# Editing a nanobody against acylphosphatase

Target, an acylphosphatase from Alphaproteobacteria (possibly one domain of it): MKARHLLISGRVQGVGYRDWLVRTAGAEGLAGWVRNRADGRVEALLAGPEPAVAAVLLACRRGPPAARVSNIEESFAEAPTEPGFHRLPTV

Starting nanobody, numbered sequentially along the chain: EVQLQASGGGFVQPGGSLRLSCAASGYTSSIYAIGWFRQAPGKEREFVSAIALGRLAYTYYADSVKGRFTISRDNSKNTVYLQMNSLRAEDTATYYCAPLDVSSSTGQPADYDYWGQGTQVTVSS

All structures and binding effects here were predicted by evaluating modelled interfaces, and none was measured.

## A33V

The first mutant replaced Ala33, in the nanobody's CDR1, with valine. The starting design had no reliable pose, so the alanine's contacts were unknown.

The modelled interaction became far stronger, and this mutant became the parent. Val33 rested against Ala54 and Leu58 on a target helix. Its branched, nonpolar side chain probably filled space that a lone methyl group could not, helping the nanobody settle there.

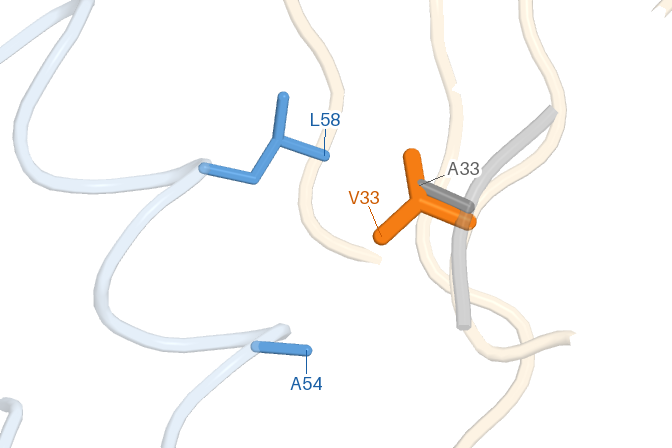
A33V beside target Ala54 and Leu58, with the old side chain in gray, the new one in orange and target residues in blue. Dashes in these pictures mark polar contacts in a single prediction; the text counts only contacts that most of the models share.

## S103Y

In CDR3, Ser103 lay against Glu74 on a target strand. It was changed to tyrosine.

This mutant ranked better and was carried forward. Tyr103 kept the Glu74 contact and also reached target Arg4 and Leu57, although nanobody Ser105 lost its packing and hydrogen bond with target Asn71. The ring's ability to span strand and helix apparently outweighed that loss.

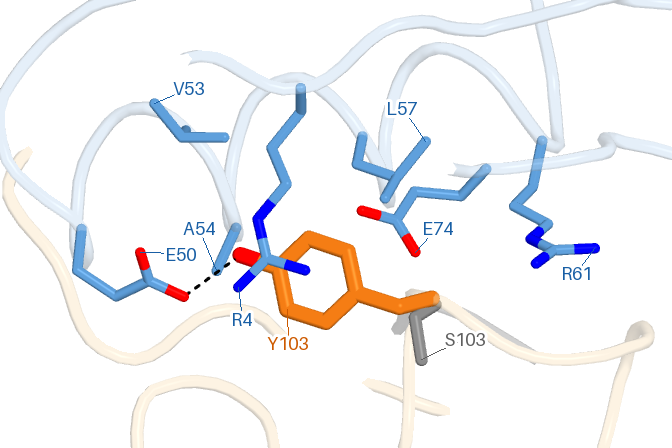
S103Y with target Arg4, Leu57, Glu74 and their neighbours.

## Y58N

Tyr58, in CDR2, packed against target Thr24, Glu28, Ala55 and Ala59 and hydrogen-bonded to Glu28. Asparagine took its place.

The mutant ranked far below the parent. Asn58 still touched both alanines and bonded to the backbone of Ala55, but it reached neither Thr24 nor Glu28. Nanobody Leu56 settled against Glu28, while nanobody Lys66 came near the like-charged target Arg62. A short amide seemed unable to replace a ring that bridged two helices.

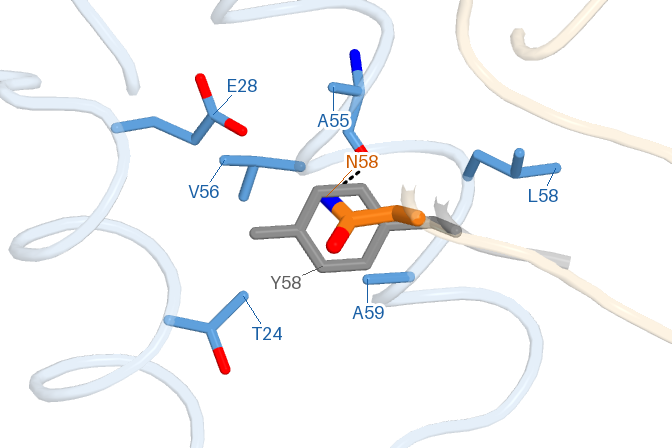
Y58N among target residues including Thr24, Glu28, Ala55 and Ala59.

## Y58W, Y103Q and T106W

This mutant combined tryptophan at 58, glutamine at 103 and tryptophan at 106. It removed both the tyrosine bonded to target Glu28 and the one spanning target Arg4, Leu57 and Glu74. Thr106, in CDR3, had only grazed target Arg61.

The predicted interaction was much weaker, and no trustworthy pose emerged. Losing both tyrosines was a plausible cause, but the damage could not be assigned to any one edit.

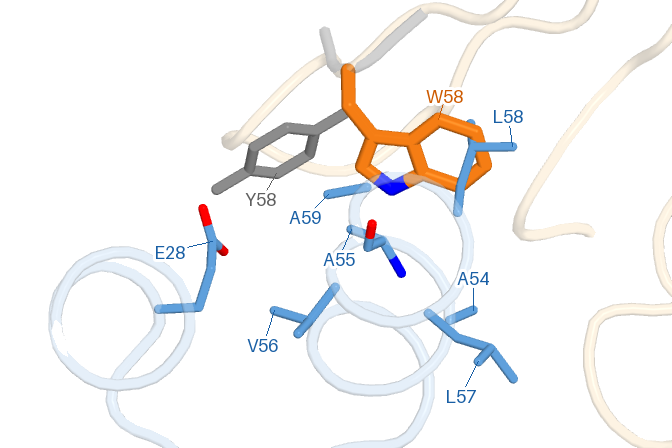
Y58W, with the mutant laid onto the parent's pose, near target Glu28, Ala55, Leu58 and Ala59.

## Y58D

Here aspartate replaced Tyr58, whose ring lay against target Thr24, Glu28, Ala55 and Ala59.

The ranking fell steeply. Asp58 touched Ala59 and formed a salt bridge with target Arg62, and nanobody Leu56 packed against Glu28. However, the new carboxylate also sat close to the negative Glu28. Repulsion and lost ring packing probably cost more than the salt bridge returned.

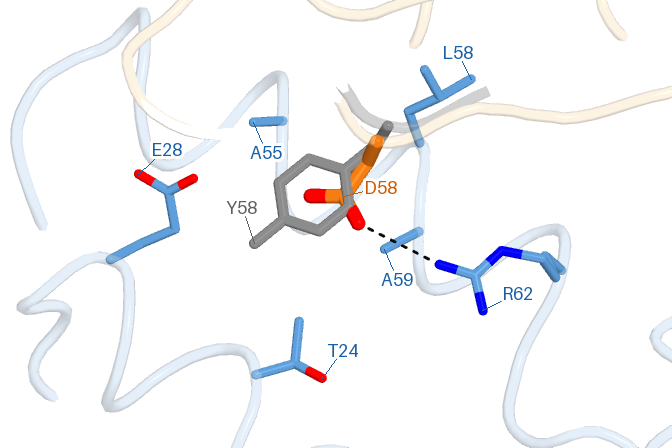
Y58D with target Glu28, Ala59, Arg62 and nearby residues.

## Y103N

Tyr103, in contact with target Arg4, Leu57 and Glu74, was changed to asparagine.

The modelled interaction weakened. Asn103 touched only Glu74, and nanobody Ser105 regained its hydrogen bond to target Asn71. This resembled the earlier serine arrangement, suggesting again that the ring's reach was worth more than that bond.

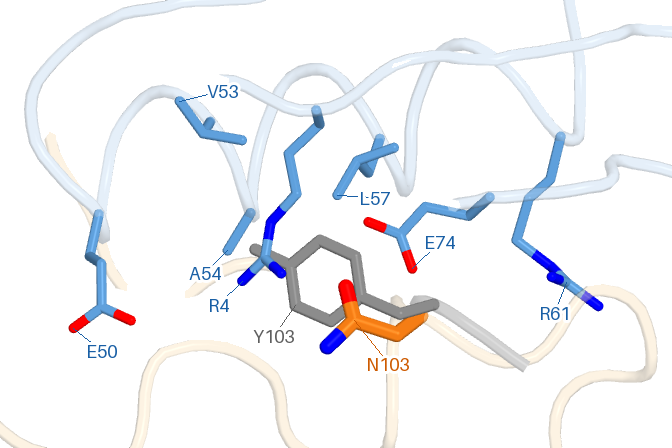
Y103N and surrounding target residues, including Arg4, Leu57 and Glu74.

## L56I

Leu56, in CDR2, only brushed target Glu28. It was exchanged for its isomer, isoleucine.

The mutant outranked the parent and replaced it. Ile56 made glancing contact with target Ala27 and Glu28, too little to explain the gain. Branching nearer the backbone may have steadied the loop.

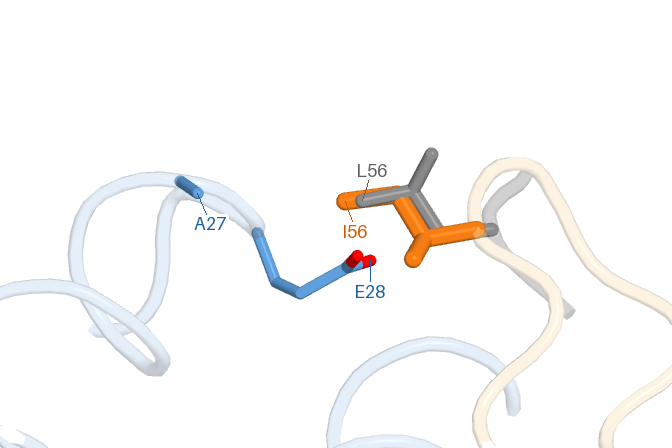
L56I next to target Ala27 and Glu28.

## Y58D with Ile56 present

Aspartate was tried at 58 in the new parent, where Tyr58 had the same packing and the same hydrogen bond to target Glu28.

Once more the mutant ranked far worse. Asp58 again touched target Ala59 and paired with Arg62 while sitting near Glu28's like charge. Nanobody Ile56 packed against Glu28, and framework Tyr60 against target Leu58, but these additions evidently could not make up for the missing tyrosine.

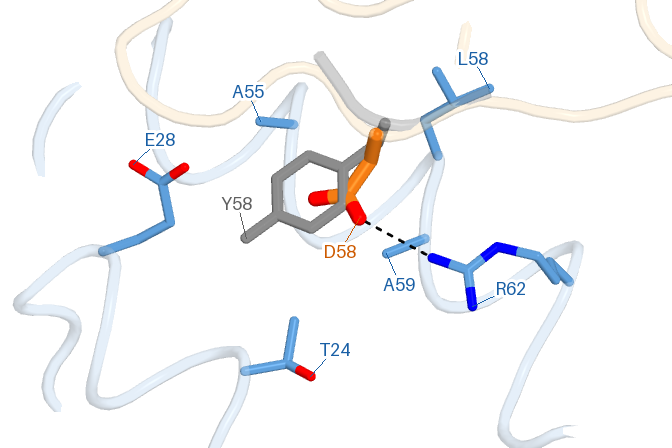
Y58D in the Ile56 parent, with target residues including Glu28, Ala59 and Arg62.

## Y32L and R55M

Tyr32, in CDR1, covered target Glu50, Pro51 and Ala54. Arg55, in CDR2, made a salt bridge with target Glu28 and a hydrogen bond to the backbone of Ala27. They became leucine and methionine, respectively.

Together the edits weakened the predicted interaction. Leu32 kept the tyrosine's partners, and nanobody Tyr60 gained contact with target Leu58, but Met55 merely skimmed Ala27. Losing the arginine's polar bonds was a likely cost, though neither edit was tested alone.

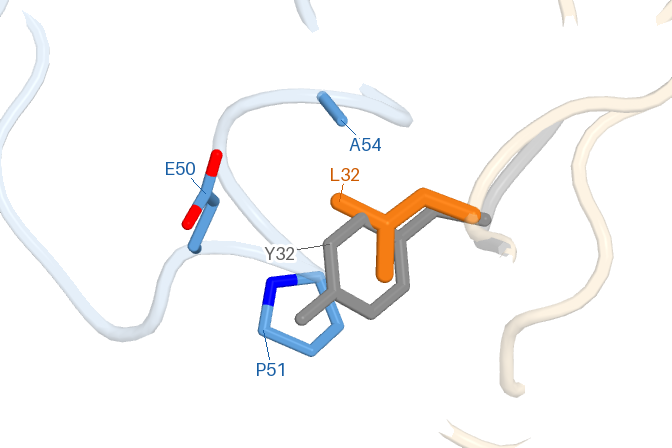
Y32L against target Glu50, Pro51 and Ala54.

## Y32E

This edit put glutamate in place of Tyr32, which lay over target Glu50, Pro51 and Ala54.

The mutant ranked worse. Glu32 retained Pro51 and Ala54 but lost Glu50, while nanobody Tyr60 again met target Leu58. A flexible acid probably covered this patch less well than a ring, and its charge offered no attraction to Glu50.

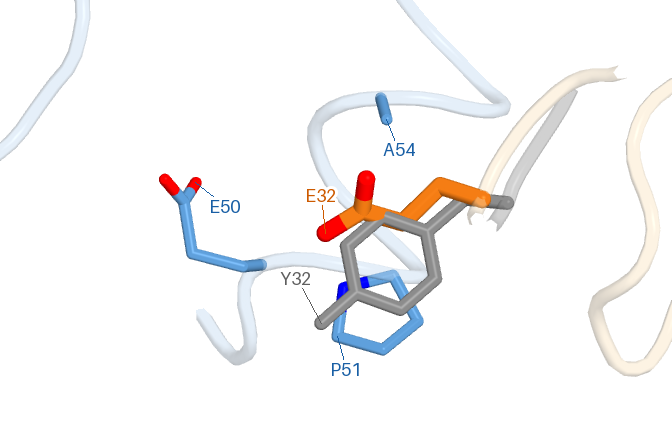
Y32E with target Glu50, Pro51 and Ala54.

## T106S and D111G

In CDR3, Thr106 became serine and Asp111 became glycine. The threonine had lightly touched target Arg61, and the aspartate had no consistent target contact.

The modelled interaction grew stronger, and both edits passed into the parent. Ser106 grazed target Arg61 and Asn71, while Gly111 made no lasting contact. The contacts did not explain the improvement. A change in loop shape was possible, but neither edit could be credited separately.

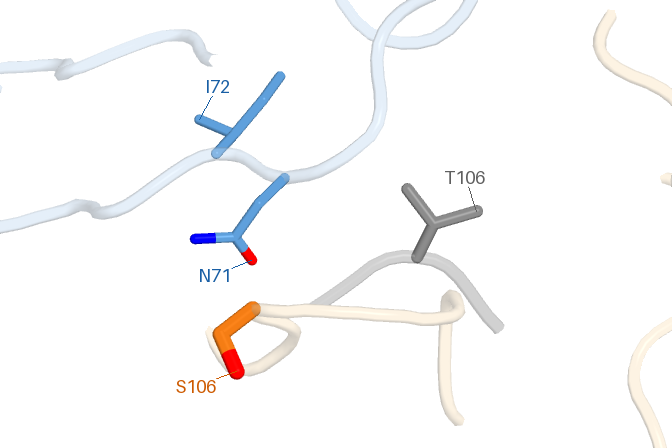
T106S near target Asn71 and Ile72, with the old binder laid onto the new pose.

## A52S and Y58G

Both edits fell in CDR2. Ala52, resting on target Ala55, became serine, and Tyr58, spanning target Thr24, Glu28, Ala55 and Ala59, became glycine.

This mutant ranked far worse than its parent. Ser52 still met Ala55, but Gly58 scarcely touched the target, and only at Leu58. Nanobody Ile56 gained packing and a backbone hydrogen bond with Glu28, and Val102 reached target Leu58. Meanwhile, nanobody Arg55 lost its bond to target Ala27, and nanobody Asp63 its salt bridge with target Arg68. The earlier results at position 58 made the missing ring the likelier cause, although a serine effect was not excluded.

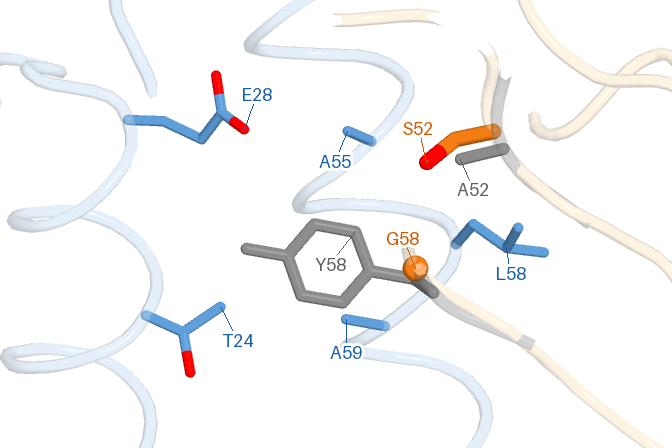
Y58G and A52S with target Thr24, Glu28, Ala55, Leu58 and Ala59.

## L100F

Leu100, in CDR3, was only just in contact with target Leu58. It was changed to phenylalanine.

The ranking was essentially unchanged, and the parent was kept. Phe100 packed against Leu58, as did nanobody Val102. That leucine already had nanobody partners, so further coverage may have added little.

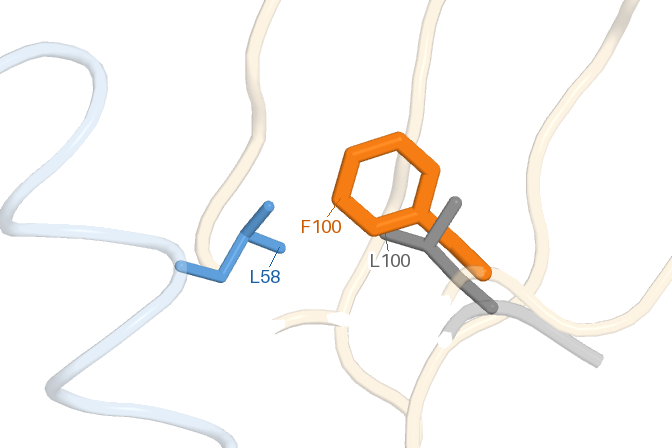
L100F beside target Leu58.

## Y32I

Isoleucine was substituted for Tyr32 over target Glu50, Pro51 and Ala54.

The predicted interaction came out weaker. Ile32 touched only Pro51 and Ala54. In CDR2, Ala50 also lost contact with target Leu58, and Ala52 with target Ala55. Since acidic and aliphatic replacements had both fallen short, the tyrosine's broad, flat shape seemed to matter.

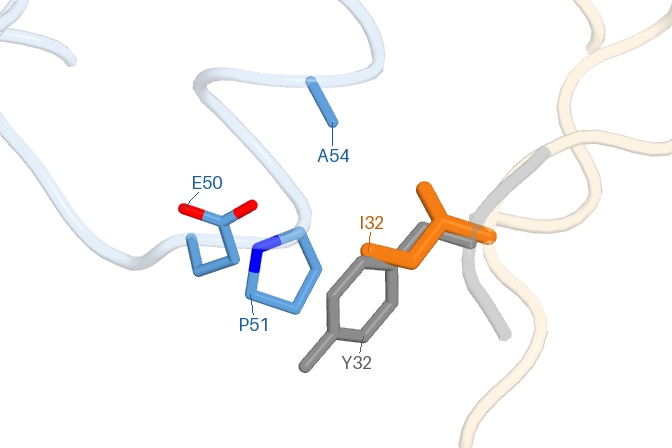
Y32I with target Glu50, Pro51 and Ala54.

## Y103L

Leucine replaced Tyr103, which linked target Leu57 with Arg4 and Glu74.

The mutant ranked below the parent. Leu103 kept only the Leu57 contact. Whereas asparagine had held just the polar side of this site, leucine held just the nonpolar side, suggesting that tyrosine's advantage lay in serving both.

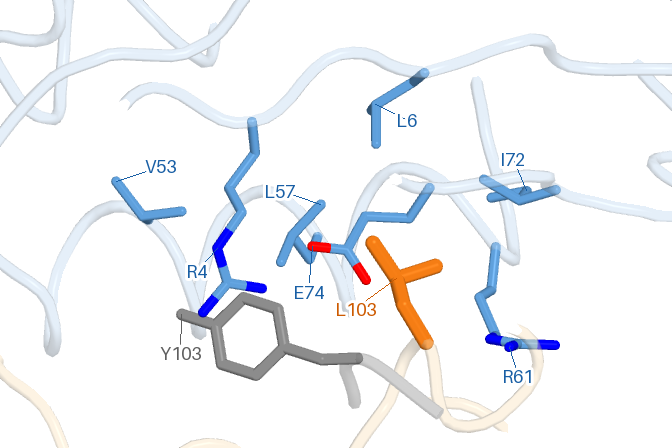
Y103L among target residues including Arg4, Leu57 and Glu74.

## L100F, G107L and Q108R

This mutant changed CDR3 to phenylalanine at 100, leucine at 107 and arginine at 108. In the parent, Leu100 brushed target Leu58, Gly107 skimmed target Arg61, Ser70 and Asn71, and Gln108 had no stable target contact.

The combination strengthened the modelled interaction and became the parent. Phe100 packed against Leu58 and Leu107 against Arg61, while Arg108 found no regular partner. Because L100F alone had been neutral, the gain probably required at least one of the other edits. Leu107 was a plausible contributor, since the hydrocarbon stretch of an arginine can support a nonpolar side chain, but its effect was not isolated.

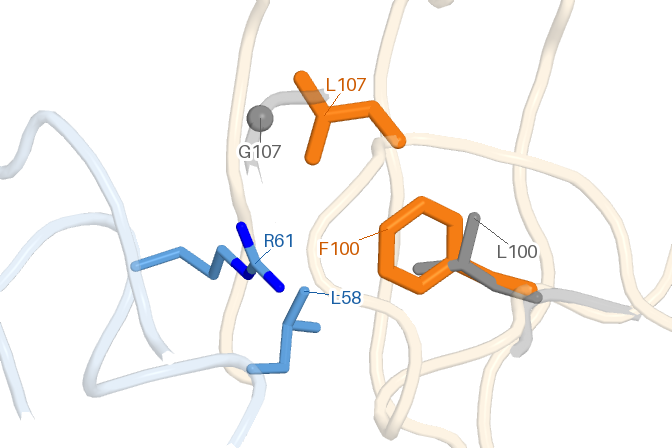
G107L and L100F with target Arg61 and Leu58, the old binder laid onto the new pose.

## Y103S

Tyr103, still against target Arg4, Leu57 and Glu74, was returned to serine.

The ranking dropped. Ser103 hydrogen-bonded to Arg4 and Glu74 but left Leu57 untouched. Even with these polar bonds, a small side chain apparently could not match the ring's packing.

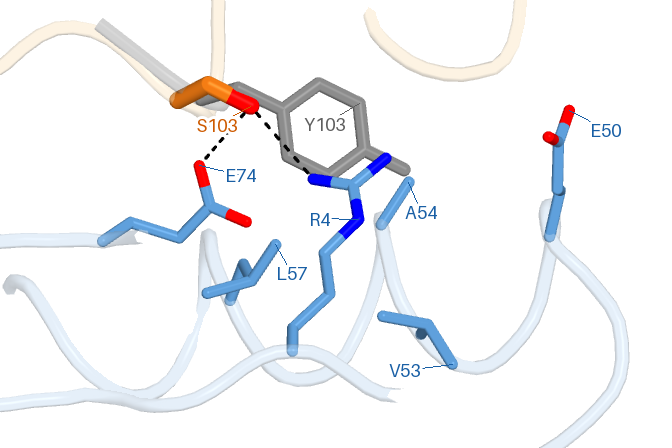
Y103S with target Arg4, Leu57, Glu74 and adjacent residues.

## V33A and I56L

These edits restored the starting alanine at 33 and leucine at 56. Val33 had been packed against target Ala54 and Leu58, and Ile56 had lightly touched target Glu28.

The predicted interaction weakened, so the parent stood. Ala33 had no persistent target contact, while Leu56 still grazed Glu28. Nanobody Val102 gained a backbone hydrogen bond to target Arg61 but lost Leu57. Nanobody Ala50 and Leu107 lost target Leu58 and Arg61, respectively. The missing valine probably loosened the interface, though either reversal could have contributed.

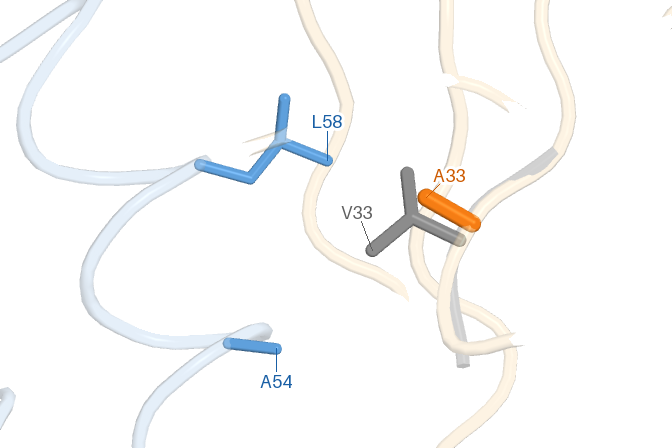
V33A beside target Ala54 and Leu58.

## The best design and what this target wants

The best design carried A33V, L56I, L100F, S103Y, T106S, G107L, Q108R and D111G. It ranked far better than the start and had a confidently predicted interface.

Its sequence: EVQLQASGGGFVQPGGSLRLSCAASGYTSSIYVIGWFRQAPGKEREFVSAIALGRIAYTYYADSVKGRFTISRDNSKNTVYLQMNSLRAEDTATYYCAPFDVYSSSLRPAGYDYWGQGTQVTVSS

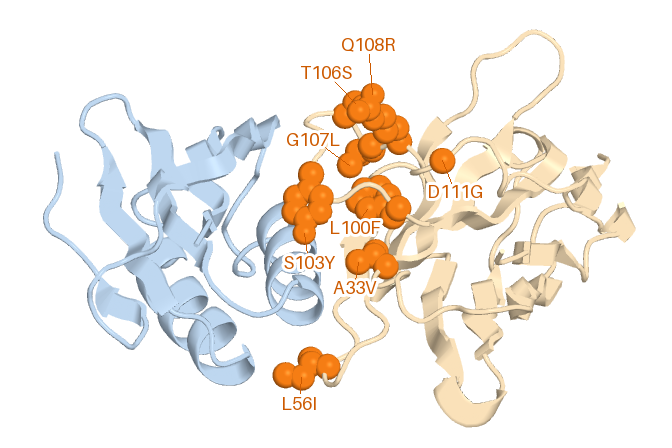
The whole final complex, with the target in pale blue, the binder in pale orange and side chains that differ from the start as orange spheres.

The predictions favored nonpolar coverage of the target helix bearing Ala54, Ala55, Leu57 and Leu58. Valine at nanobody position 33 gave the largest step, and Ala50, Ala52, Tyr60, Phe100 and Val102 shared that surface.

Around this core, they favored tyrosines on the nanobody. Tyr58 bridged two helices and bonded to target Glu28, Tyr103 spanned target Arg4, Leu57 and Glu74, and Tyr32 covered target Glu50, Pro51 and Ala54. Isoleucine was preferred to leucine at 56, for unclear reasons. Less firmly, the results supported Arg55 opposite target Glu28 and Leu107 against target Arg61, which also bonded to the backbones of nanobody Ser104 and Ser105.

The predictions disfavored shrinking Val33, placing an acid at 58 beside target Glu28, and trading any of those tyrosines for a smaller side chain, even one offering a new hydrogen bond or salt bridge.